The target is the ATP-dependent Clp protease adapter protein ClpS from Verrucomicrobiota.

Target sequence: MTTETAQAPVVAANPHVSPSPQSATELRFEGMWRVVVLNDPVNLMSYVVMVFKKVFGFDEQTARKRMLEVHEQGRSIVWSGQREKAEAYVFTLQQWHLTAVLEPDETH

Starting minibinder sequence: SKANIGEPYSKPAQEHLDTIKMLKDRERGYMRHLKKAGEGEKAEIERRIRKLREQLKIVVDKAIAQIDYDDAQQ

The two are predicted to dock like this:
């Protein structure tokens, strides 16, 4: 029975864990891969928005929201799904000169 | 190959995208230099960064306009 405490013998026994109604159920835990765009200190916001619109077909509002997540939180998950498609998205984002990485959505 | 996701655009658009990469790499170099700079060097490095960011804005605007033009031709 191991608790992944990064720290003090914290009581994970406060697990009044509120299951988020959407965060886990929208993505299948097993077999999902995430396309993550990372903040780049030299990013121009307008360029990032344009790339998100061209690569993912986002409308302006969605592209701006994802760009702000990158800028303010350091990263944004811009797509999730099958590995081969996620790899293709990462490759494409890199051709547009964004900093993008592939992450498995599994913890094992 | 996974080619069903966006492609580089026309040659002029690609040239702007390449210039964007070069300017971003150069700005990163100046930013690393700024972290190590002594007080007498900082103002000059900051001036170079500002000038480079103005160039980057111009090239980004050109890239966006070129890509929009390319899309309208399709």
């Amino acid at each position: 029975m191991t608790t992944e405490t990064a720290q003090a013998p914290v009581v994970a026994a406060n697990p009044h864990v509120s299951p988020s109604p959407q965060s886990a159920t929208e993505l299948r835990f097993e077999g999902m891969w995430r396309v993550v765009v990372l903040n780049d200190p030299v990013n121009l916001m307008s360029y990032v928005v344009m790339v998100f619109k061209k690569v993912f077909g986002f409308d302006e509002q969605t592209a701006r929201k994802r760009m702000l997540e990158v800028h303010e939180q350091g990263r944004s998950i811009v797509w999730s799904g099958q590995r081969e498609k996620a790899e293709a998205y990462v490759f494409t984002l890199q051709q547009w000169h964004l900093t993008a990485v592939l992450e498995p959505d599994e913890t094992h | 190959s996974k080619a069903n996701i966006g492609e580089p655009y026309s040659k002029p658009a690609q040239e702007h995208l390449d210039t964007i990469k070069m300017l971003k790499d150069r700005e990163r170099g100046y930013m690393r230099h700024l972290k190590k700079a002594g007080e007498g060097e900082k103002a000059e490095i900051e001036r170079r960064i500002r000038k480079l960011r103005e160039q980057l804005k111009i090239v980004v605007d050109k890239a966006i306009a070129q890509i929009d033009y390319d899309d309208a031709q399709q």

All structures and binding effects described here were computed, and none was measured.

The first mutant, I20Y in the binder's first helix, had lower predicted affinity than the starting design, which served as the initial reference. Neither could be placed reliably on the target, so contacts could not explain the loss. Tyrosine's larger ring and polar hydroxyl may have fitted less well than isoleucine.

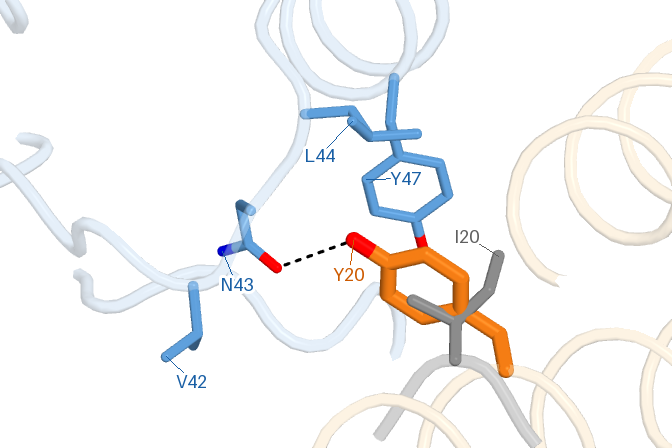
I20Y is shown near target V42, N43, L44 and Y47, with the old side chain gray, the new one orange and target residues blue. Dashes in these pictures mark polar contacts in a single prediction; the text follows the consensus of the predictions, so the two can differ.

L17P, in the same helix, also lowered predicted affinity. The binding pose remained uncertain, but proline lacks the backbone NH needed for helical hydrogen bonding and may have distorted the helix.

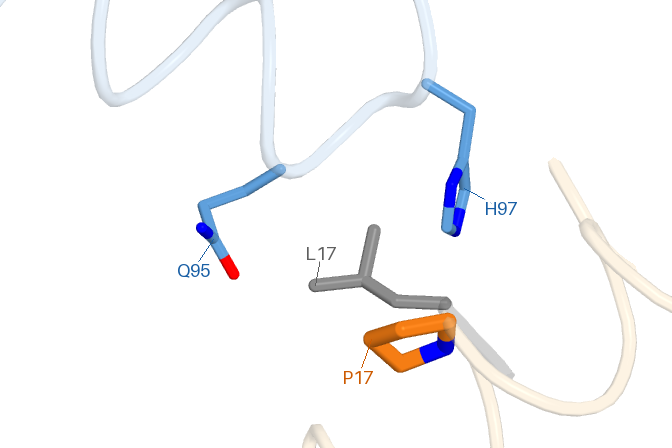
L17P appears beside target Q95 and H97, with the old binder laid onto the new pose.

With I5L+I67W, predicted affinity was essentially unchanged. The pair reshaped an aliphatic side chain in the binder's N-terminal loop and put a large aromatic ring on the second helix. No dependable pose emerged, and neither mutation was kept.

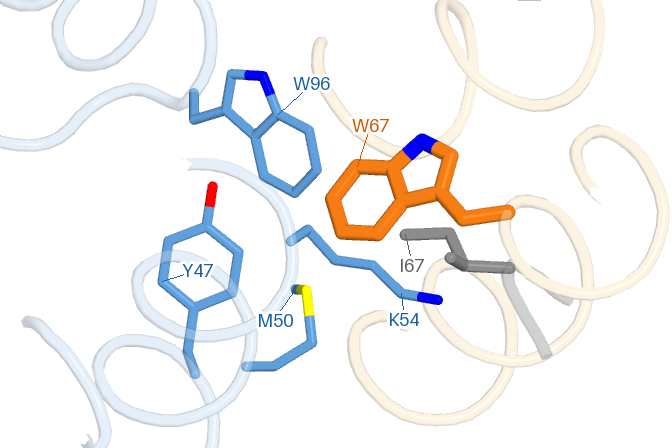
I67W is shown with target Y47, M50, K54 and W96.

K2Y+L17H gave lower predicted affinity than the reference, again without a trustworthy pose. The loop lost a positive charge while the first helix exchanged leucine for a more polar ring, and either change could have been responsible.

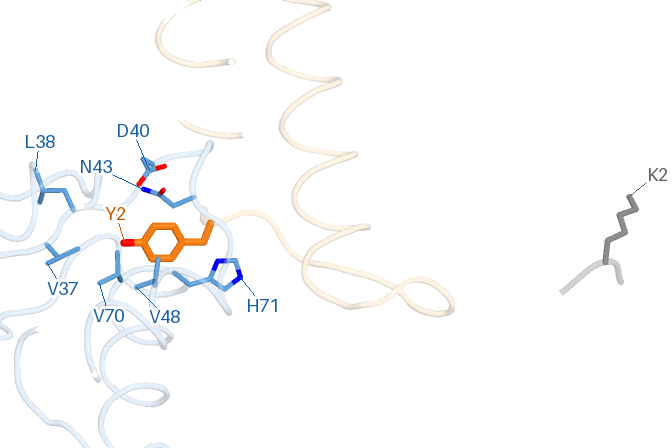
K2Y is drawn with target residues including D40, N43 and H71, with the old binder superimposed on the new pose.

Predicted affinity fell with R53K+V60K, both in the second helix. There were no reliable contacts to compare. R53K preserved a positive charge, whereas V60K replaced a small hydrophobic side chain with a long, charged one, making it the likelier cause.

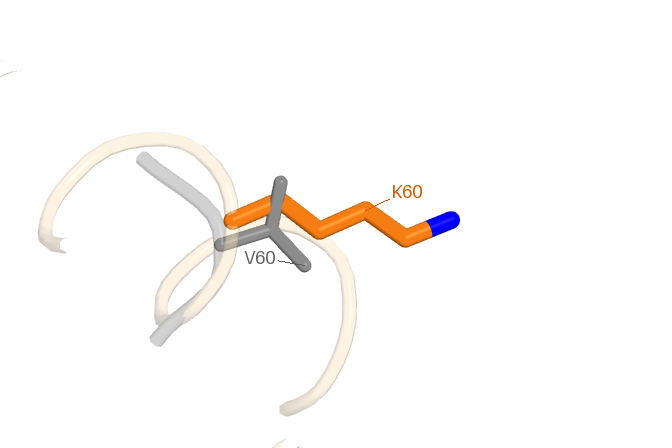
V60K is shown with the old binder laid onto the new pose and no target residue close enough to draw.

The K2R+V60N mutant likewise had lower predicted affinity and an unresolved pose. Once more, a conservative exchange accompanied a polar replacement for binder V60. This suggested a preference for a hydrophobic residue there, although no mutant changed that position alone.

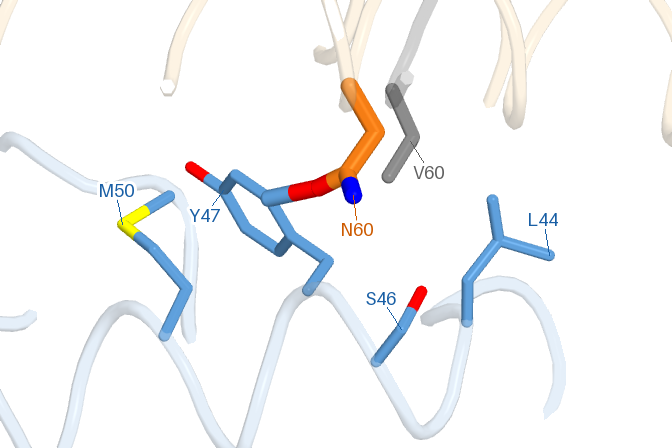
V60N is shown among target L44, S46, Y47 and M50.

Combining mutations on both helices, I20M+V60K lowered predicted affinity too. Its placement was uncertain, but a third loss involving binder V60 strengthened the suspicion that the valine mattered. The methionine's own effect could not be separated.

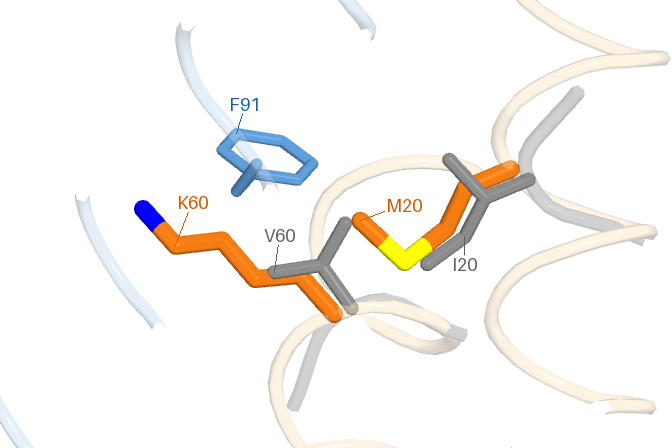
I20M+V60K appears with target F91, with the old binder overlaid on the new pose.

L17K alone left predicted affinity lower than that of the reference, still the starting design. No reliable pose was available to explain it. Since mutants carrying proline, histidine and lysine had all fared worse, the shared loss of leucine's hydrophobic side chain was a plausible reason.

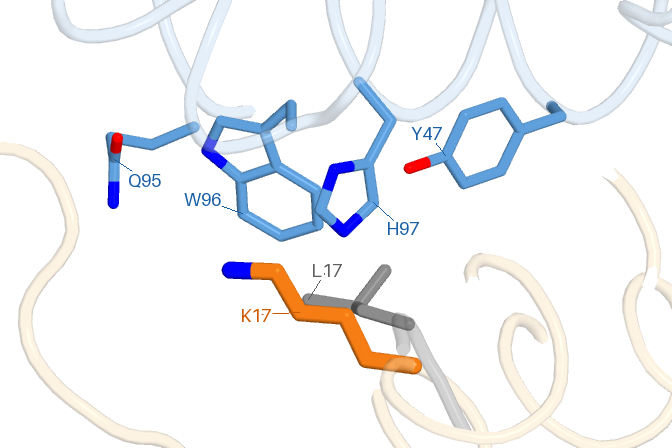
L17K is shown with target Y47, Q95, W96 and H97.

Y9L, in the binder's loop, made predicted affinity far higher, and this mutant became the reference. The binder now had a well-defined pose, in which its L9 rested against target W96. Leucine may have fitted against the indole ring where the larger tyrosine could not, although the earlier uncertainty prevented a direct comparison. Elsewhere in this pose, binder I5 lay against target A88 and Y89, and binder R28 formed a salt bridge with target D40.

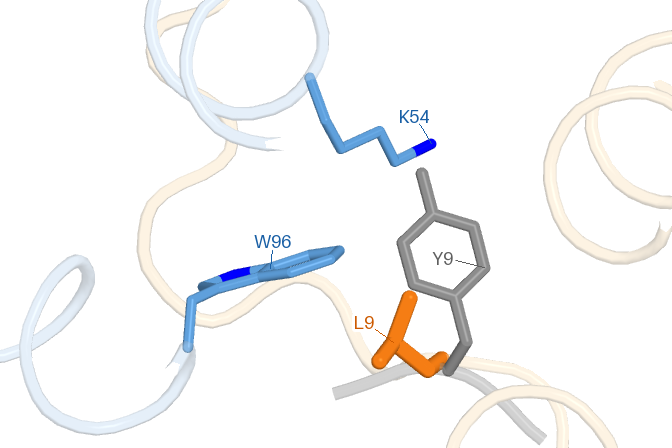
Y9L is shown beside target K54 and W96.

Against this new reference, L9N+L56Y had much lower predicted affinity. Binder N9 still touched target W96, and Y56 in the second helix reached target V42 as well as L44, which the leucine had already contacted. Binder L17 also gained contact with target Y47, and binder K24 formed a salt bridge with target D40. Added contacts therefore did not guarantee improvement. A polar amide was probably a poor substitute for leucine against tryptophan, though the bulkier residue at position 56 may also have contributed.

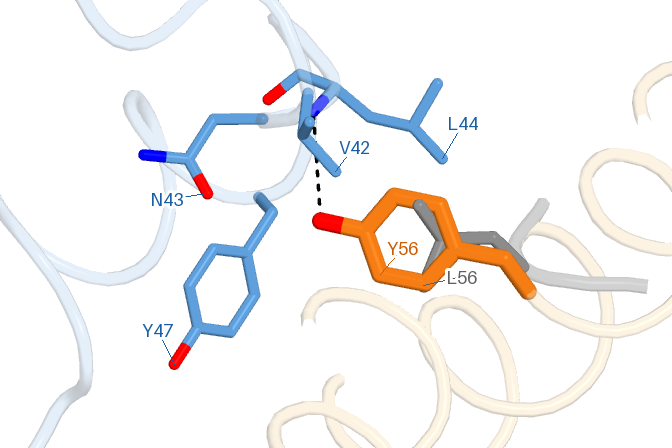
L56Y is shown with target V42, N43, L44 and Y47.

L9N+K21Y also sharply lowered predicted affinity. Binder position 9 lost its contact with target W96 and only grazed target K54. In the first helix, K21 had lain against target H97, whereas Y21 found no steady partner. Both losses could have mattered, but the recurrence of L9N supported a need for leucine in the loop.

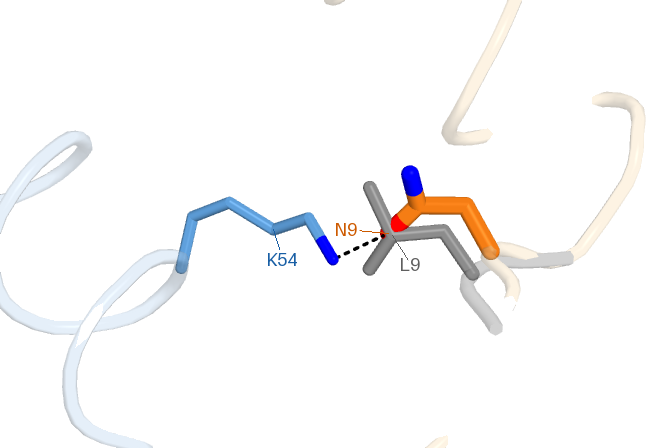
L9N appears near target K54, with the old binder laid onto the new pose.

For I5Y+K21I, predicted affinity was far lower than for the reference. Binder I5 had contacted target A88 and Y89, and binder K21 had contacted target H97; with both replaced, the pose was no longer reliable. Disturbing two contact sites at once may have undermined it, but their shares could not be distinguished.

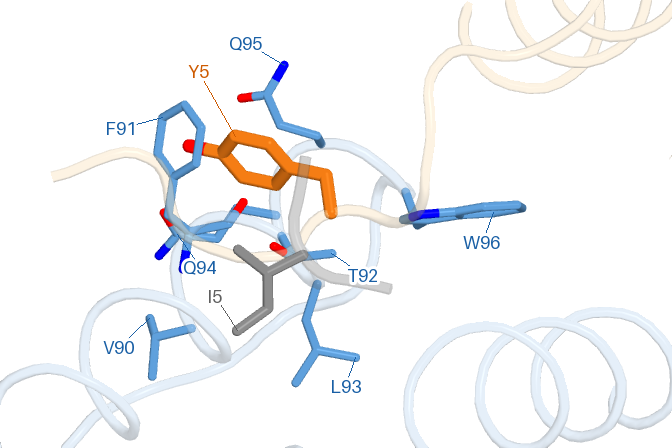
I5Y is drawn with target residues V90 through W96, with the mutant laid onto the earlier design's pose.

A large drop in predicted affinity followed K21F+R28I, both in the first helix. The pair removed the lysine that touched target H97 and the arginine that paired with target D40 and lay against V42. The pose again became uncertain. Hydrophobic replacements may have suited the polar D40 and H97 poorly, and all three mutants lacking binder K21 had now done badly, though each carried a second mutation.

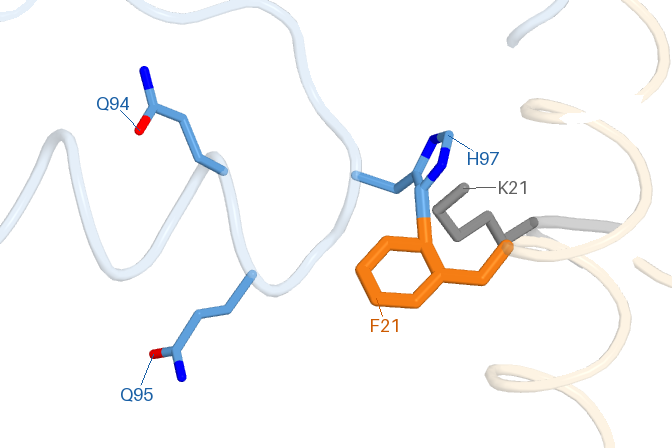
K21F is shown beside target Q94, Q95 and H97.

E54R+I67V, in the second helix, raised predicted affinity and was carried forward with Y9L as the reference. Binder position 54 had no steady target contact before or after. The smaller V67 kept isoleucine's contacts with target K54 and W96 but lost the one with M50, while binder K24 gained a salt bridge to target D40. Valine may have let the helices settle differently, or the charge reversal may have acted indirectly; neither mutation was tested alone.

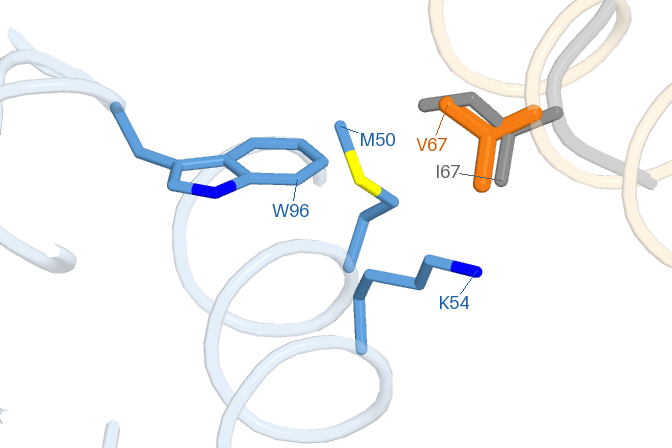
I67V is shown with target M50, K54 and W96.

Predicted affinity was lower with V67L, so valine stayed. Leucine reached target M50 in addition to K54 and W96, and binder D68 gained a salt bridge with target K54, but binder I64 lost contact with target S46. The longer side chain may have shifted the second helix, compromising the fit a turn away.

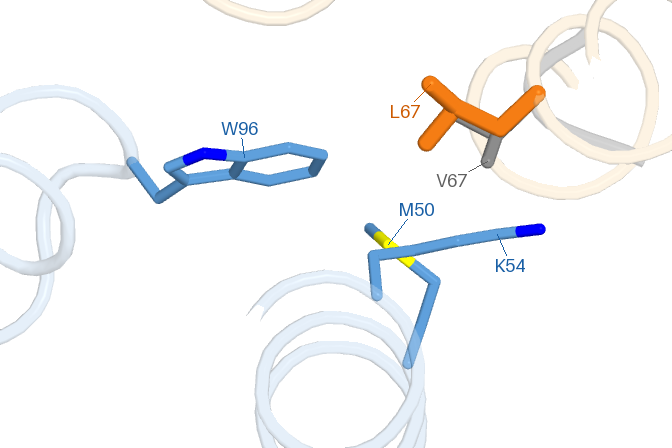
V67L is shown against target M50, K54 and W96.

The E27I+R28Y mutant had higher predicted affinity and became the reference. Both first-helix positions kept their contacts with target V42. Binder Y28 made a hydrogen bond to target D40 in place of arginine's salt bridge, and binder M31 gained contact with target P41. Isoleucine plausibly matched the hydrophobic V42 better than glutamate had, while tyrosine offered both a ring for packing and a hydroxyl for D40. The earlier R28I could not have supplied such a hydrogen bond, but the credit here belonged to the pair.

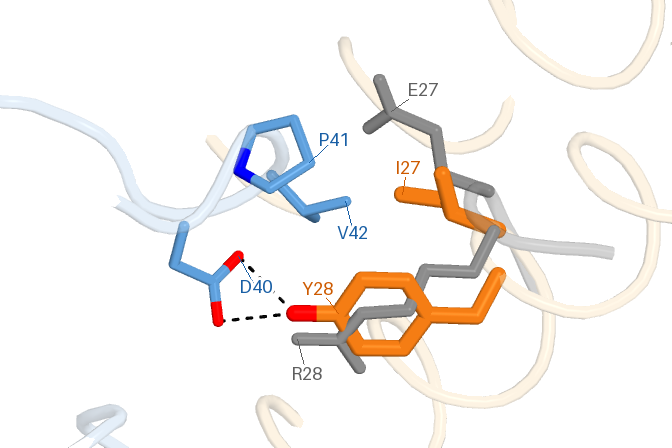
E27I+R28Y is shown with target D40, P41 and V42.

K2A+I5W left predicted affinity about the same and was not adopted. Binder K2 had only brushed target V55, F56 and G57, and alanine made no steady contact. Binder W5 kept isoleucine's contact with target Y89 while exchanging K85 and A88 for T92. This helical patch of the target seemed to accept another hydrophobic shape without rewarding the extra bulk.

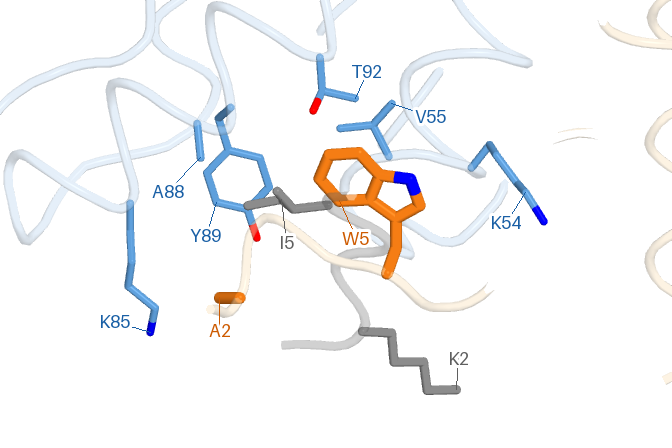
K2A+I5W appears with target K54, V55, K85, A88, Y89 and T92, with the old binder overlaid on the new pose.

D71A made no appreciable difference to predicted affinity, and the reference was retained. The mutation removed a salt bridge between the second helix and target K54. That bridge apparently contributed little, perhaps because pairing the charges barely repaid the cost of drawing them away from water.

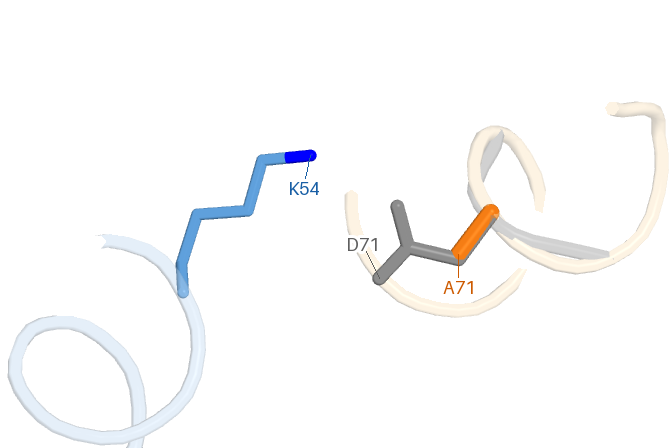
D71A is shown beside target K54.

Predicted affinity also held steady with K2N+R53K, which was not kept. Binder position 2 lost its glancing contacts with target V55, F56 and G57, and position 53 lost equally faint ones with target P41 and V42. Binder M31 also came away from target P41, suggesting that all these contacts were peripheral.

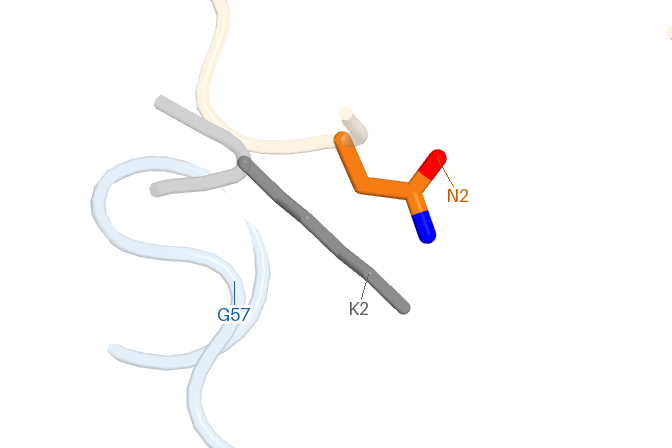
K2N is shown near target G57.

The best design overall was Y9L+E27I+R28Y+E54R+I67V, with far higher predicted affinity than the start and a confidently modelled interface.

Final sequence: SKANIGEPLSKPAQEHLDTIKMLKDRIYGYMRHLKKAGEGEKAEIERRIRKLRRQLKIVVDKAIAQVDYDDAQQ

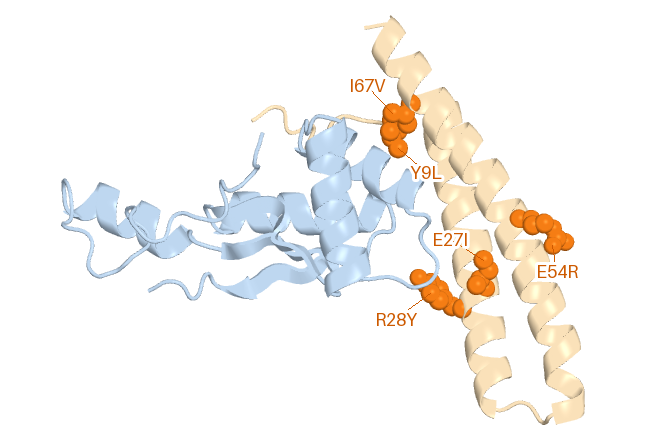
The whole final complex is shown with the target pale blue, the binder pale orange and the side chains that differ from the start as orange spheres.

The predictions favored a binder that met this target's aromatic and hydrophobic surface with aliphatic side chains. The clearest case was leucine at binder position 9, against target W96. In the final model, binder L17 also lay against target W96 and H97, I20 against target Y47, and V60 against target L44 and Y47. Binder I64 covered target S46 and M50, while V67, preferred over leucine, touched target K54 and W96 and had regained M50. Binder position 5 accommodated isoleucine or tryptophan against target Y89.

Around target D40 and H97, the predictions favored packing combined with polar partners. Binder I27 and Y28 covered target V42, with the tyrosine hydrogen bonding to D40. Binder K21 rested on target H97, and binder K24 linked target D40, N43 and the H97 backbone. Binder positions 2, 53 and 71 appeared to matter little. The changes to avoid were a return to tyrosine at 9, proline or lysine at 17, tyrosine at 20 and, on the evidence of double mutants only, polar residues at 9 or 60 and hydrophobic or aromatic replacements for K21.